# Side-chain changes in an antibody Fv against a luciferase domain-containing protein

A helical glutamine stood out in this site on a luciferase domain-containing protein, with two tyrosines from the antibody's heavy chain resting against it. The light chain lay over a neighboring helical surface that mixed hydrophobic and polar residues.

Target sequence: MTAAHRAMALLETWPNLVSGPPRCTVGHAFASAGHEIVHFHSDDSADLYLTRTAVERLLPQFAHATAIRVRPGASWITVLLDCDADVQLLLGLVSVALKEHGAVTPRRPSPPCDWERPPVVPGPRPGAARRMVDRLMPHAH

Starting Fv: VH: QITLKESGPTLVKPTQTLTLTCTFSGFSLSNDEVYASWIRQPPGKALEWLASIYADDSWNYNPSLKSRLTVTKDTSKNQVVLTMTNMDPVDTATYYCARAIDTIFDYWGQGTLVTVSS VL: DIQMTQSPSSLSTSVGDRVTITCRASQDIVHLLAWYQQKPGKAPKLLIYDIDKLQSGVASRFSGSGSGTDFTFTISSLQPEDVATYFCQQHLFVPVTFGQGTKLEIK

Computed backbone of the complex, before any changes:
């Protein structure tokens, strides 16, 4: 079972998420309160809707997670799913997304996920010379 | 009933390698809902997270200890093993293993004090 | 790394008093904050997760509030068994980090 399938199985247990087809018509989605929160377009990644302001606010911390990819100015991020550590990161970020969206009834559909446009590695903040945290498999590679 | 217990040496000389075993019961590390972590506490100081190990044997660790840590598990024995190389007196601490969900630690072992001195 | 700073570092008060402890994160952790109690010589005990959710079996006199970078832990009416060190933890990003603790004593 792939990391993406394990992530979907865990998210199916969350009472405030509803699973179904995404608006972009590719893959599988989880939604809350009219917002599509997470899209799974492949077995190796998930796209997560956070809002543009939340992405900008958390961008310095994203630079420390090797599994996160971004698009400048976008409201969605990409979480790569290669192992269970990546799944746990995704679950934490889904919790953040639910908090960011949770009390507000949407007036507009979520912005498009732009899944076909390749995301990039987030840049480190000035003065925060932190190593990107890689996936840690003792002698596994 | 969920329990965890740390075992291993209580006295280690500088430069030696520490190996600690966490033996647990009442839950399994073979599913991906929970995982195991190692956390230490120097006397009178804050807790410091060391590493977590997941169902697929992937693990992450505190970057401040990058080259010194190895974490493994044996799901059939309900054990998690921490290895920490090149011990120094500053590594004197109580070492805990804990069960984790979403990186919060809901069950802890009693801890084992490891003293590093000549 | 996200630094967690608690205030005060120690506190002495009377049984029945309201106790307030604060925790500040150096970066936004949204709502991914937990509180632990540690009695002398014992392992930590999880009290509160996600700012304000009580762990099963935890007394209702314990509560939490806050958001973003500023968080508060409250004991509504201090009991003798609450003598302990209390500390916060962020769990948004690794490395997971803990506050330095607040030692609570009874006068």

Residues are numbered sequentially along each chain, without an antibody numbering scheme, which makes that glutamine target Gln88. Antibody residues are marked heavy or light. All structures were predicted, and each outcome reflects a computed interface score untested by experiment. Each step was compared with the parent sequence, the best design up to that point.

## Step 1: light L32K

Light L32K sharply decreased predicted affinity and was discarded. The leucine had only grazed target Gly92, Ser95 and Val96, and the lysine variant could not be placed reliably. That uncharged stretch of helix probably offered nothing to compensate for partly burying a charge.

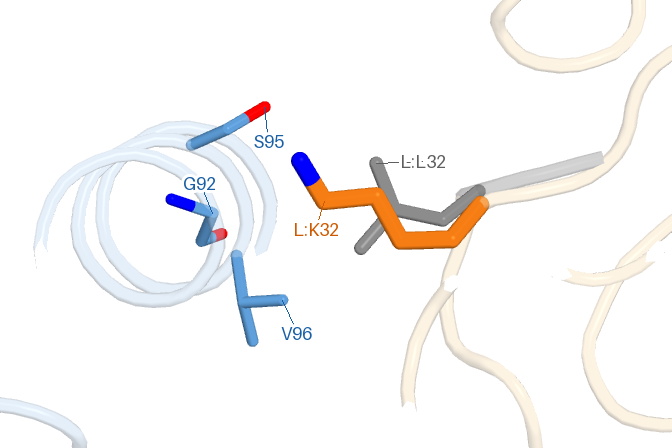
Light L32K is laid onto the parent pose, with the old side chain gray, the new one orange, and target Gly92, Ser95 and Val96 blue. Each close-up shows one of several predicted models, with close polar atoms joined by dashes; some don't hold up in repeat predictions, and the text doesn't count them.

## Step 2: heavy S58N

Heavy S58N was far inferior by the score. The serine, in CDR-H2, had rested against target Cys83, whereas asparagine left the binding mode uncertain. The larger amide may have fitted poorly so close to the target.

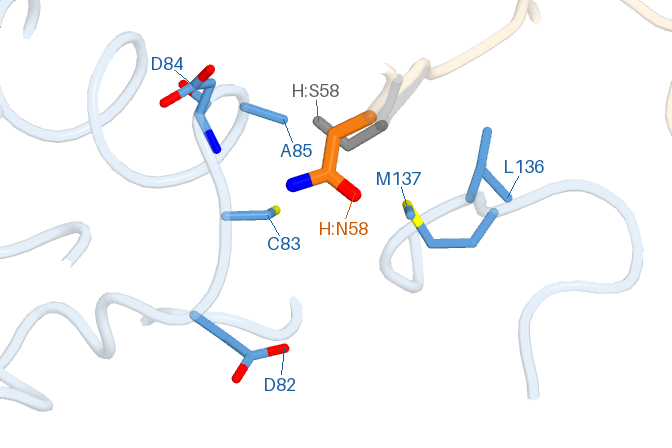
Heavy S58N is overlaid on the parent pose near target Asp82 to Ala85, Leu136 and Met137.

## Step 3: light V30H

With light V30H, the Fv was expected to be a much weaker binder. Valine had sat against target Val96 and Lys99, and no dependable complex emerged with histidine. A compact aliphatic group suits a neighboring valine and the hydrocarbon stem of a lysine, while imidazole was plausibly too broad or too polar.

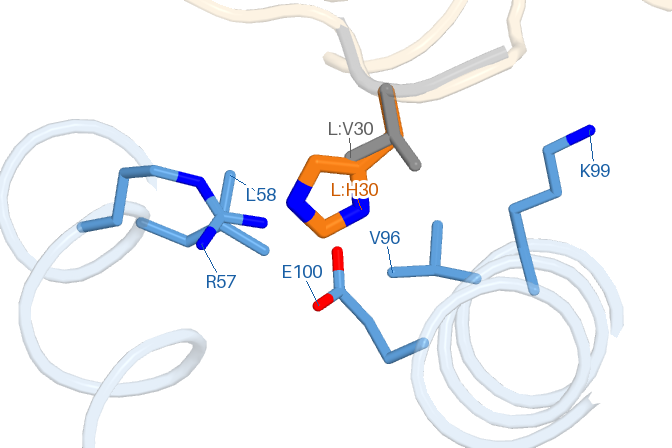
Light V30H is set on the parent pose among target Arg57, Leu58, Val96, Lys99 and Glu100.

## Step 4: light H31S

Predicted affinity decreased with light H31S. The histidine had hydrogen-bonded to target Ser95 while lying across Ser95, Val96 and Lys99. The variant's placement was uncertain, but serine was presumably too short to supply both the bond and the ring's coverage.

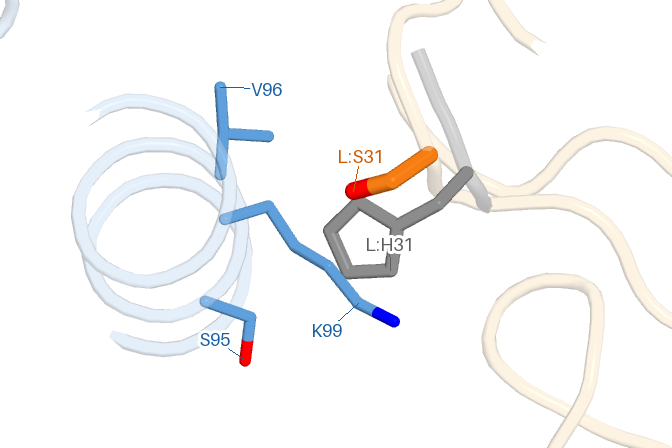
Light H31S is shown beside target Ser95, Val96 and Lys99.

## Step 5: heavy D56N

Heavy D56N caused a large drop in predicted affinity. The aspartate had nestled against target Asp84, with hydrogen bonds involving the backbone of each residue. Removing one of two adjacent negative charges might look helpful, yet the amide gave no trustworthy complex. The carboxylate's ability to accept hydrogen bonds, perhaps helped by nearby target Arg6, apparently outweighed the repulsion.

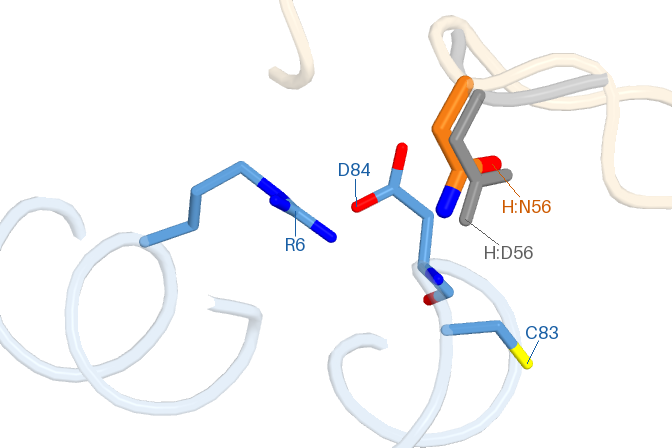
Heavy D56N is laid onto the parent pose by target Arg6, Cys83 and Asp84.

## Step 6: light L32V

Light L32V was inferior by the score, so the starting Fv remained the parent sequence. Leucine had just reached target Gly92, Ser95 and Val96, and with valine the docking became doubtful. Together with the lysine result, this suggested that both hydrophobicity and reach mattered here.

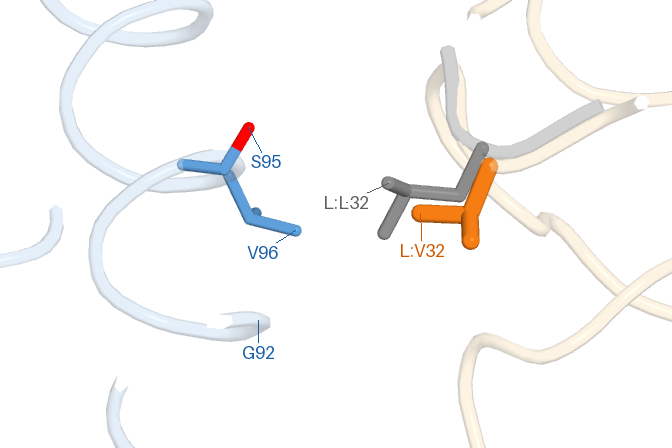
Light L32V appears opposite target Gly92, Ser95 and Val96.

## Step 7: heavy W59V

Heavy W59V increased predicted affinity and was carried forward. The CDR-H2 tryptophan had leaned on target Leu136, whereas valine made no consistent contact with the target. Light Asp28 also lost its close packing against target Arg57, although their salt bridge remained. These losses did not explain the improvement.

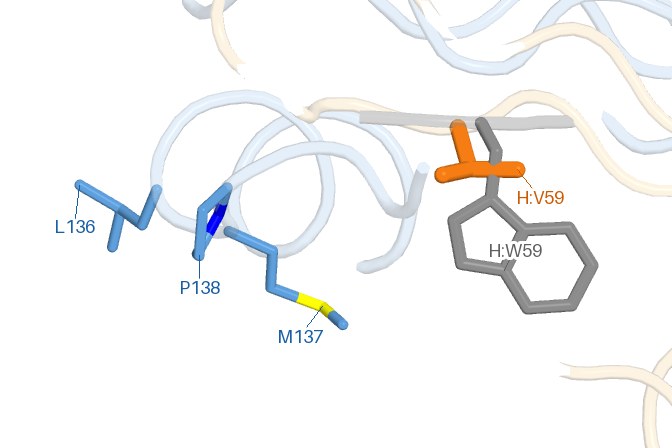
Heavy W59V is shown with target Leu136, Met137 and Pro138.

## Step 8: heavy D102I

Adding heavy D102I gave what was expected to be a much stronger binder, and this became the parent sequence. The CDR-H3 aspartate had merely brushed target Gln88. Isoleucine settled against target Leu91, and light Leu32 now made firm contact with target Val96. The likely benefit was replacing a charge, which is costly to strip of water, with a side chain that could cover a hydrophobic part of the helix.

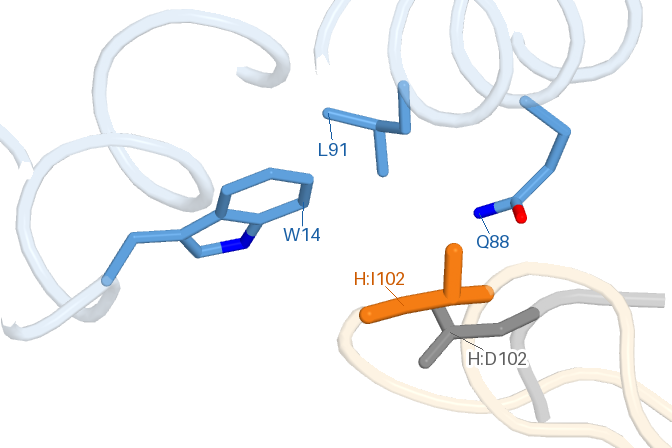
Heavy D102I is drawn with target Trp14, Gln88 and Leu91.

## Step 9: heavy D56S

Predicted affinity fell steeply with heavy D56S. In this parent sequence, the aspartate formed a salt bridge with target Arg6 in addition to its hydrogen bonds with target Asp84. The serine variant had no well-defined binding mode. As with asparagine, a neutral polar group seemed a poor substitute for the carboxylate.

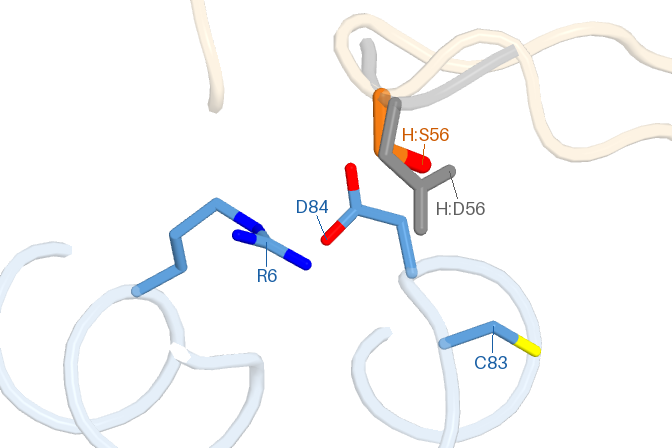
Heavy D56S is overlaid on the parent pose beside target Arg6, Cys83 and Asp84.

## Step 10: light D28Q

By the score, light D28Q was greatly inferior. This CDR-L1 aspartate had paired with target Arg57 and used its backbone to hydrogen-bond to target Gln61. The glutamine variant could not be positioned with confidence. Since glutamine keeps the backbone groups but lacks the charge, loss of the salt bridge was the likelier cause, though extra length may have contributed.

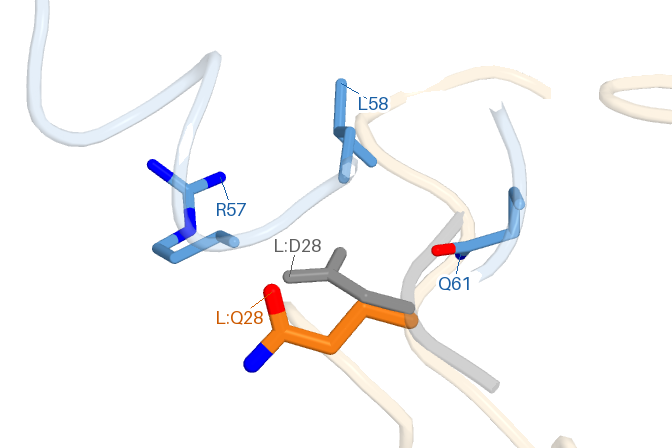
Light D28Q is set on the parent pose near target Arg57, Leu58 and Gln61.

## Step 11: heavy Y54N

The heavy Y54N variant was expected to be a far weaker binder. The tyrosine had spanned target Asp84, Ala85 and Gln88, about one helical turn. No reliable arrangement was found with asparagine, which probably could not replace the broad, flat surface of the ring.

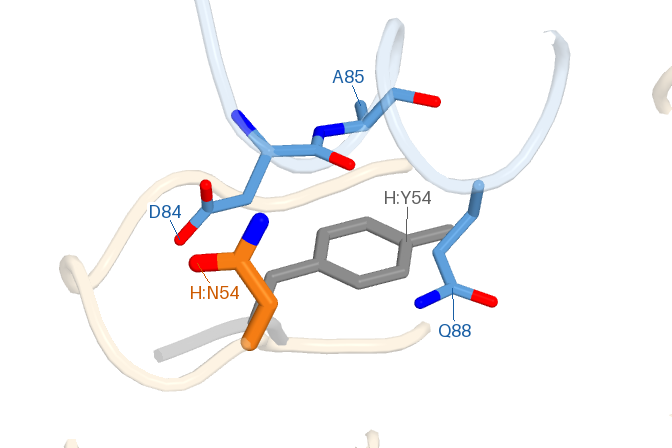
Heavy Y54N is laid onto the parent pose against target Asp84, Ala85 and Gln88.

## Step 12: heavy S58R

Heavy S58R greatly decreased predicted affinity. By now the serine both touched target Cys83 and hydrogen-bonded to the backbone of target Ala85. Arginine kept the cysteine contact and formed a salt bridge with target Asp82, but lost the hydrogen bond. An ion pair on a long, flexible side chain was apparently a poor trade for that short-range fit.

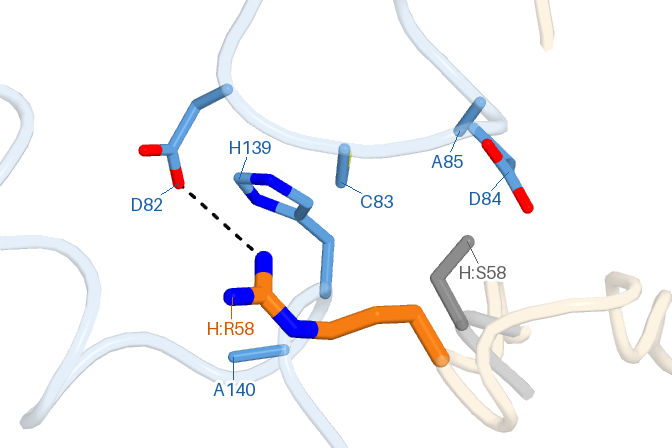
Heavy S58R is shown with target Asp82 to Ala85, His139 and Ala140.

## Step 13: heavy S58K

Heavy S58K scored as inferior to the parent sequence. Lysine still met target Cys83 but lacked serine's bond to target Ala85, and heavy Asp56 lost its salt bridge with target Arg6. A long side chain here may have disturbed the seating of the surrounding loop.

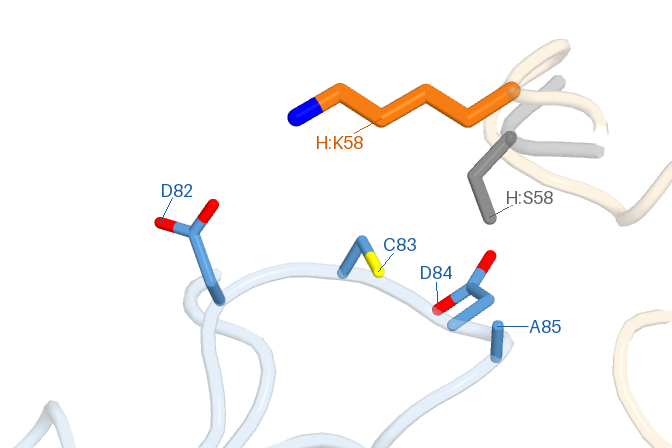
Heavy S58K appears beside target Asp82, Cys83, Asp84 and Ala85.

## Step 14: heavy D32P

Predicted affinity rose with heavy D32P, and the change was kept. This CDR-H1 aspartate had formed a salt bridge with target Arg6 in the starting complex, but by now it only skimmed target Arg6 and Leu10. Proline pressed against the arginine and restored a backbone hydrogen bond to target Gln88. Its ring may have steadied the loop, and removing a negative charge near target Asp84 could also have helped.

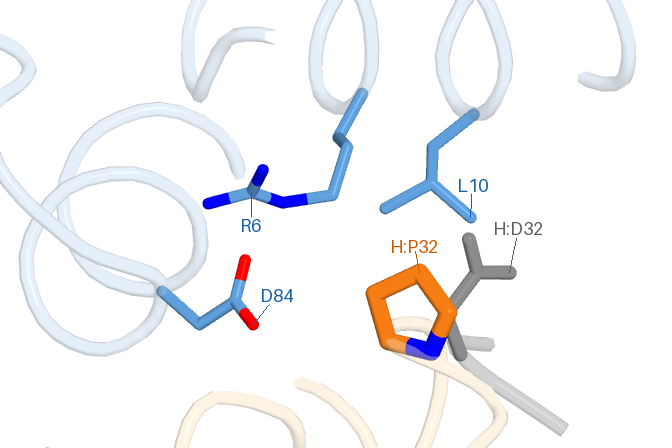
Heavy D32P is drawn with target Arg6, Leu10 and Asp84.

## Step 15: heavy V59K

Heavy V59K left predicted affinity essentially unchanged, so valine stayed. Valine had made only glancing contact with target His141, and lysine found no lasting partner. The position probably faced enough solvent to tolerate a charge.

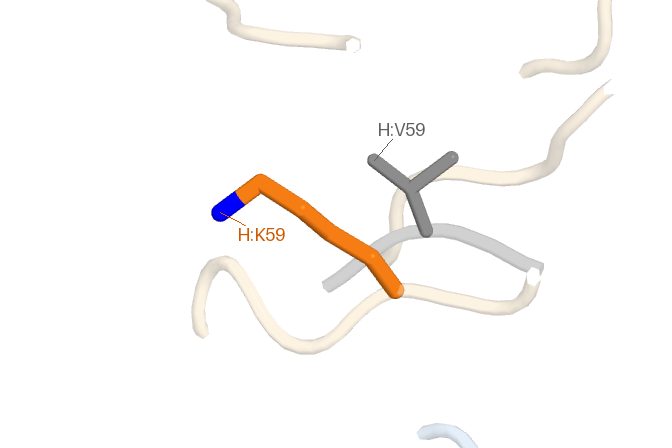
Heavy V59K is shown with no target residue close enough to draw.

## Step 16: heavy S58R

Heavy S58R, now made in the parent sequence containing heavy Pro32, was expected to give a weaker binder. Arginine again kept the contact with target Cys83 and exchanged the bond to target Ala85 for a salt bridge with target Asp82.

Elsewhere, light Leu92 gained contacts with target Leu89, Gly92 and Leu93. However, heavy Asp56 lost its salt bridge with target Arg6, heavy Lys66 its hydrogen bond to the backbone of target His141, and light Phe93 its contact with target Ala65. Effects on both chains suggested that the Fv had shifted to accommodate the arginine, at a net cost.

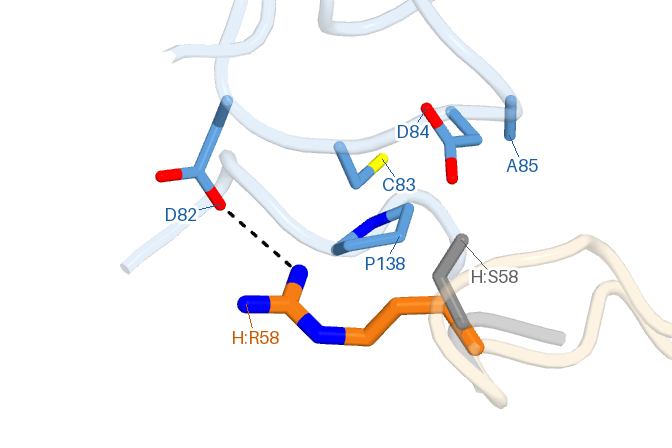
Heavy S58R is shown among target Asp82 to Ala85 and Pro138.

## The resulting Fv and what the target favored

The best design carried heavy D32P/W59V/D102I with an unchanged light chain. It was far superior to the start by the score, and its interface was predicted with confidence.

Final Fv: VH: QITLKESGPTLVKPTQTLTLTCTFSGFSLSNPEVYASWIRQPPGKALEWLASIYADDSVNYNPSLKSRLTVTKDTSKNQVVLTMTNMDPVDTATYYCARAIITIFDYWGQGTLVTVSS VL: DIQMTQSPSSLSTSVGDRVTITCRASQDIVHLLAWYQQKPGKAPKLLIYDIDKLQSGVASRFSGSGSGTDFTFTISSLQPEDVATYFCQQHLFVPVTFGQGTKLEIK

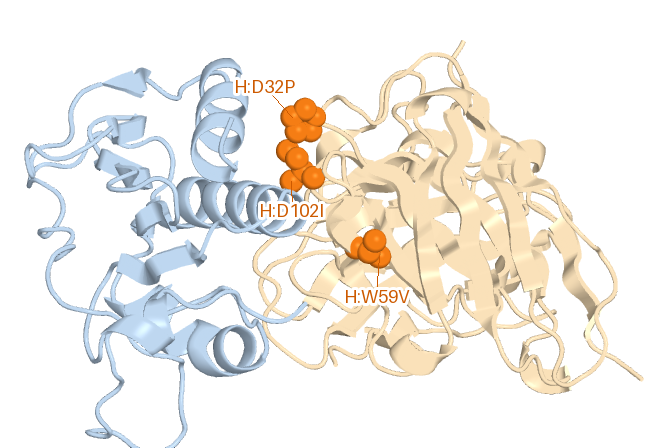
The whole final complex is shown with the target pale blue, the Fv pale orange, and the side chains of heavy D32P/W59V/D102I as orange spheres.

On the heavy chain, the predictions favored surrounding target Gln88 with the rings of Tyr35 and Tyr54 and with backbone hydrogen bonds from Pro32, Glu33 and Ile102. Heavy position 102 did much better with a hydrophobic side chain, which finally lay against target Trp14 and Leu91, and heavy position 32 preferred proline to aspartate. Near target Arg6 and Cys83 to Ala85, the preference was for a carboxylate at heavy 56 and a small hydroxyl at heavy 58. Heavy 59 accepted valine or lysine and did better without tryptophan.

On the light chain, the predictions favored acidic Asp28 facing target Arg57, and compact Val30, the ring of His31 and the longer aliphatic Leu32 around target Val96. Light Phe93 covered a largely hydrophobic patch including target Phe62, Ile68 and Leu89, but was never varied.

The changes to avoid, by these predictions, were neutralizing heavy Asp56 or light Asp28, shrinking heavy Tyr54, light His31 or light Leu32, putting larger polar groups at light 30 or 32, and enlarging heavy Ser58, even when that added a salt bridge.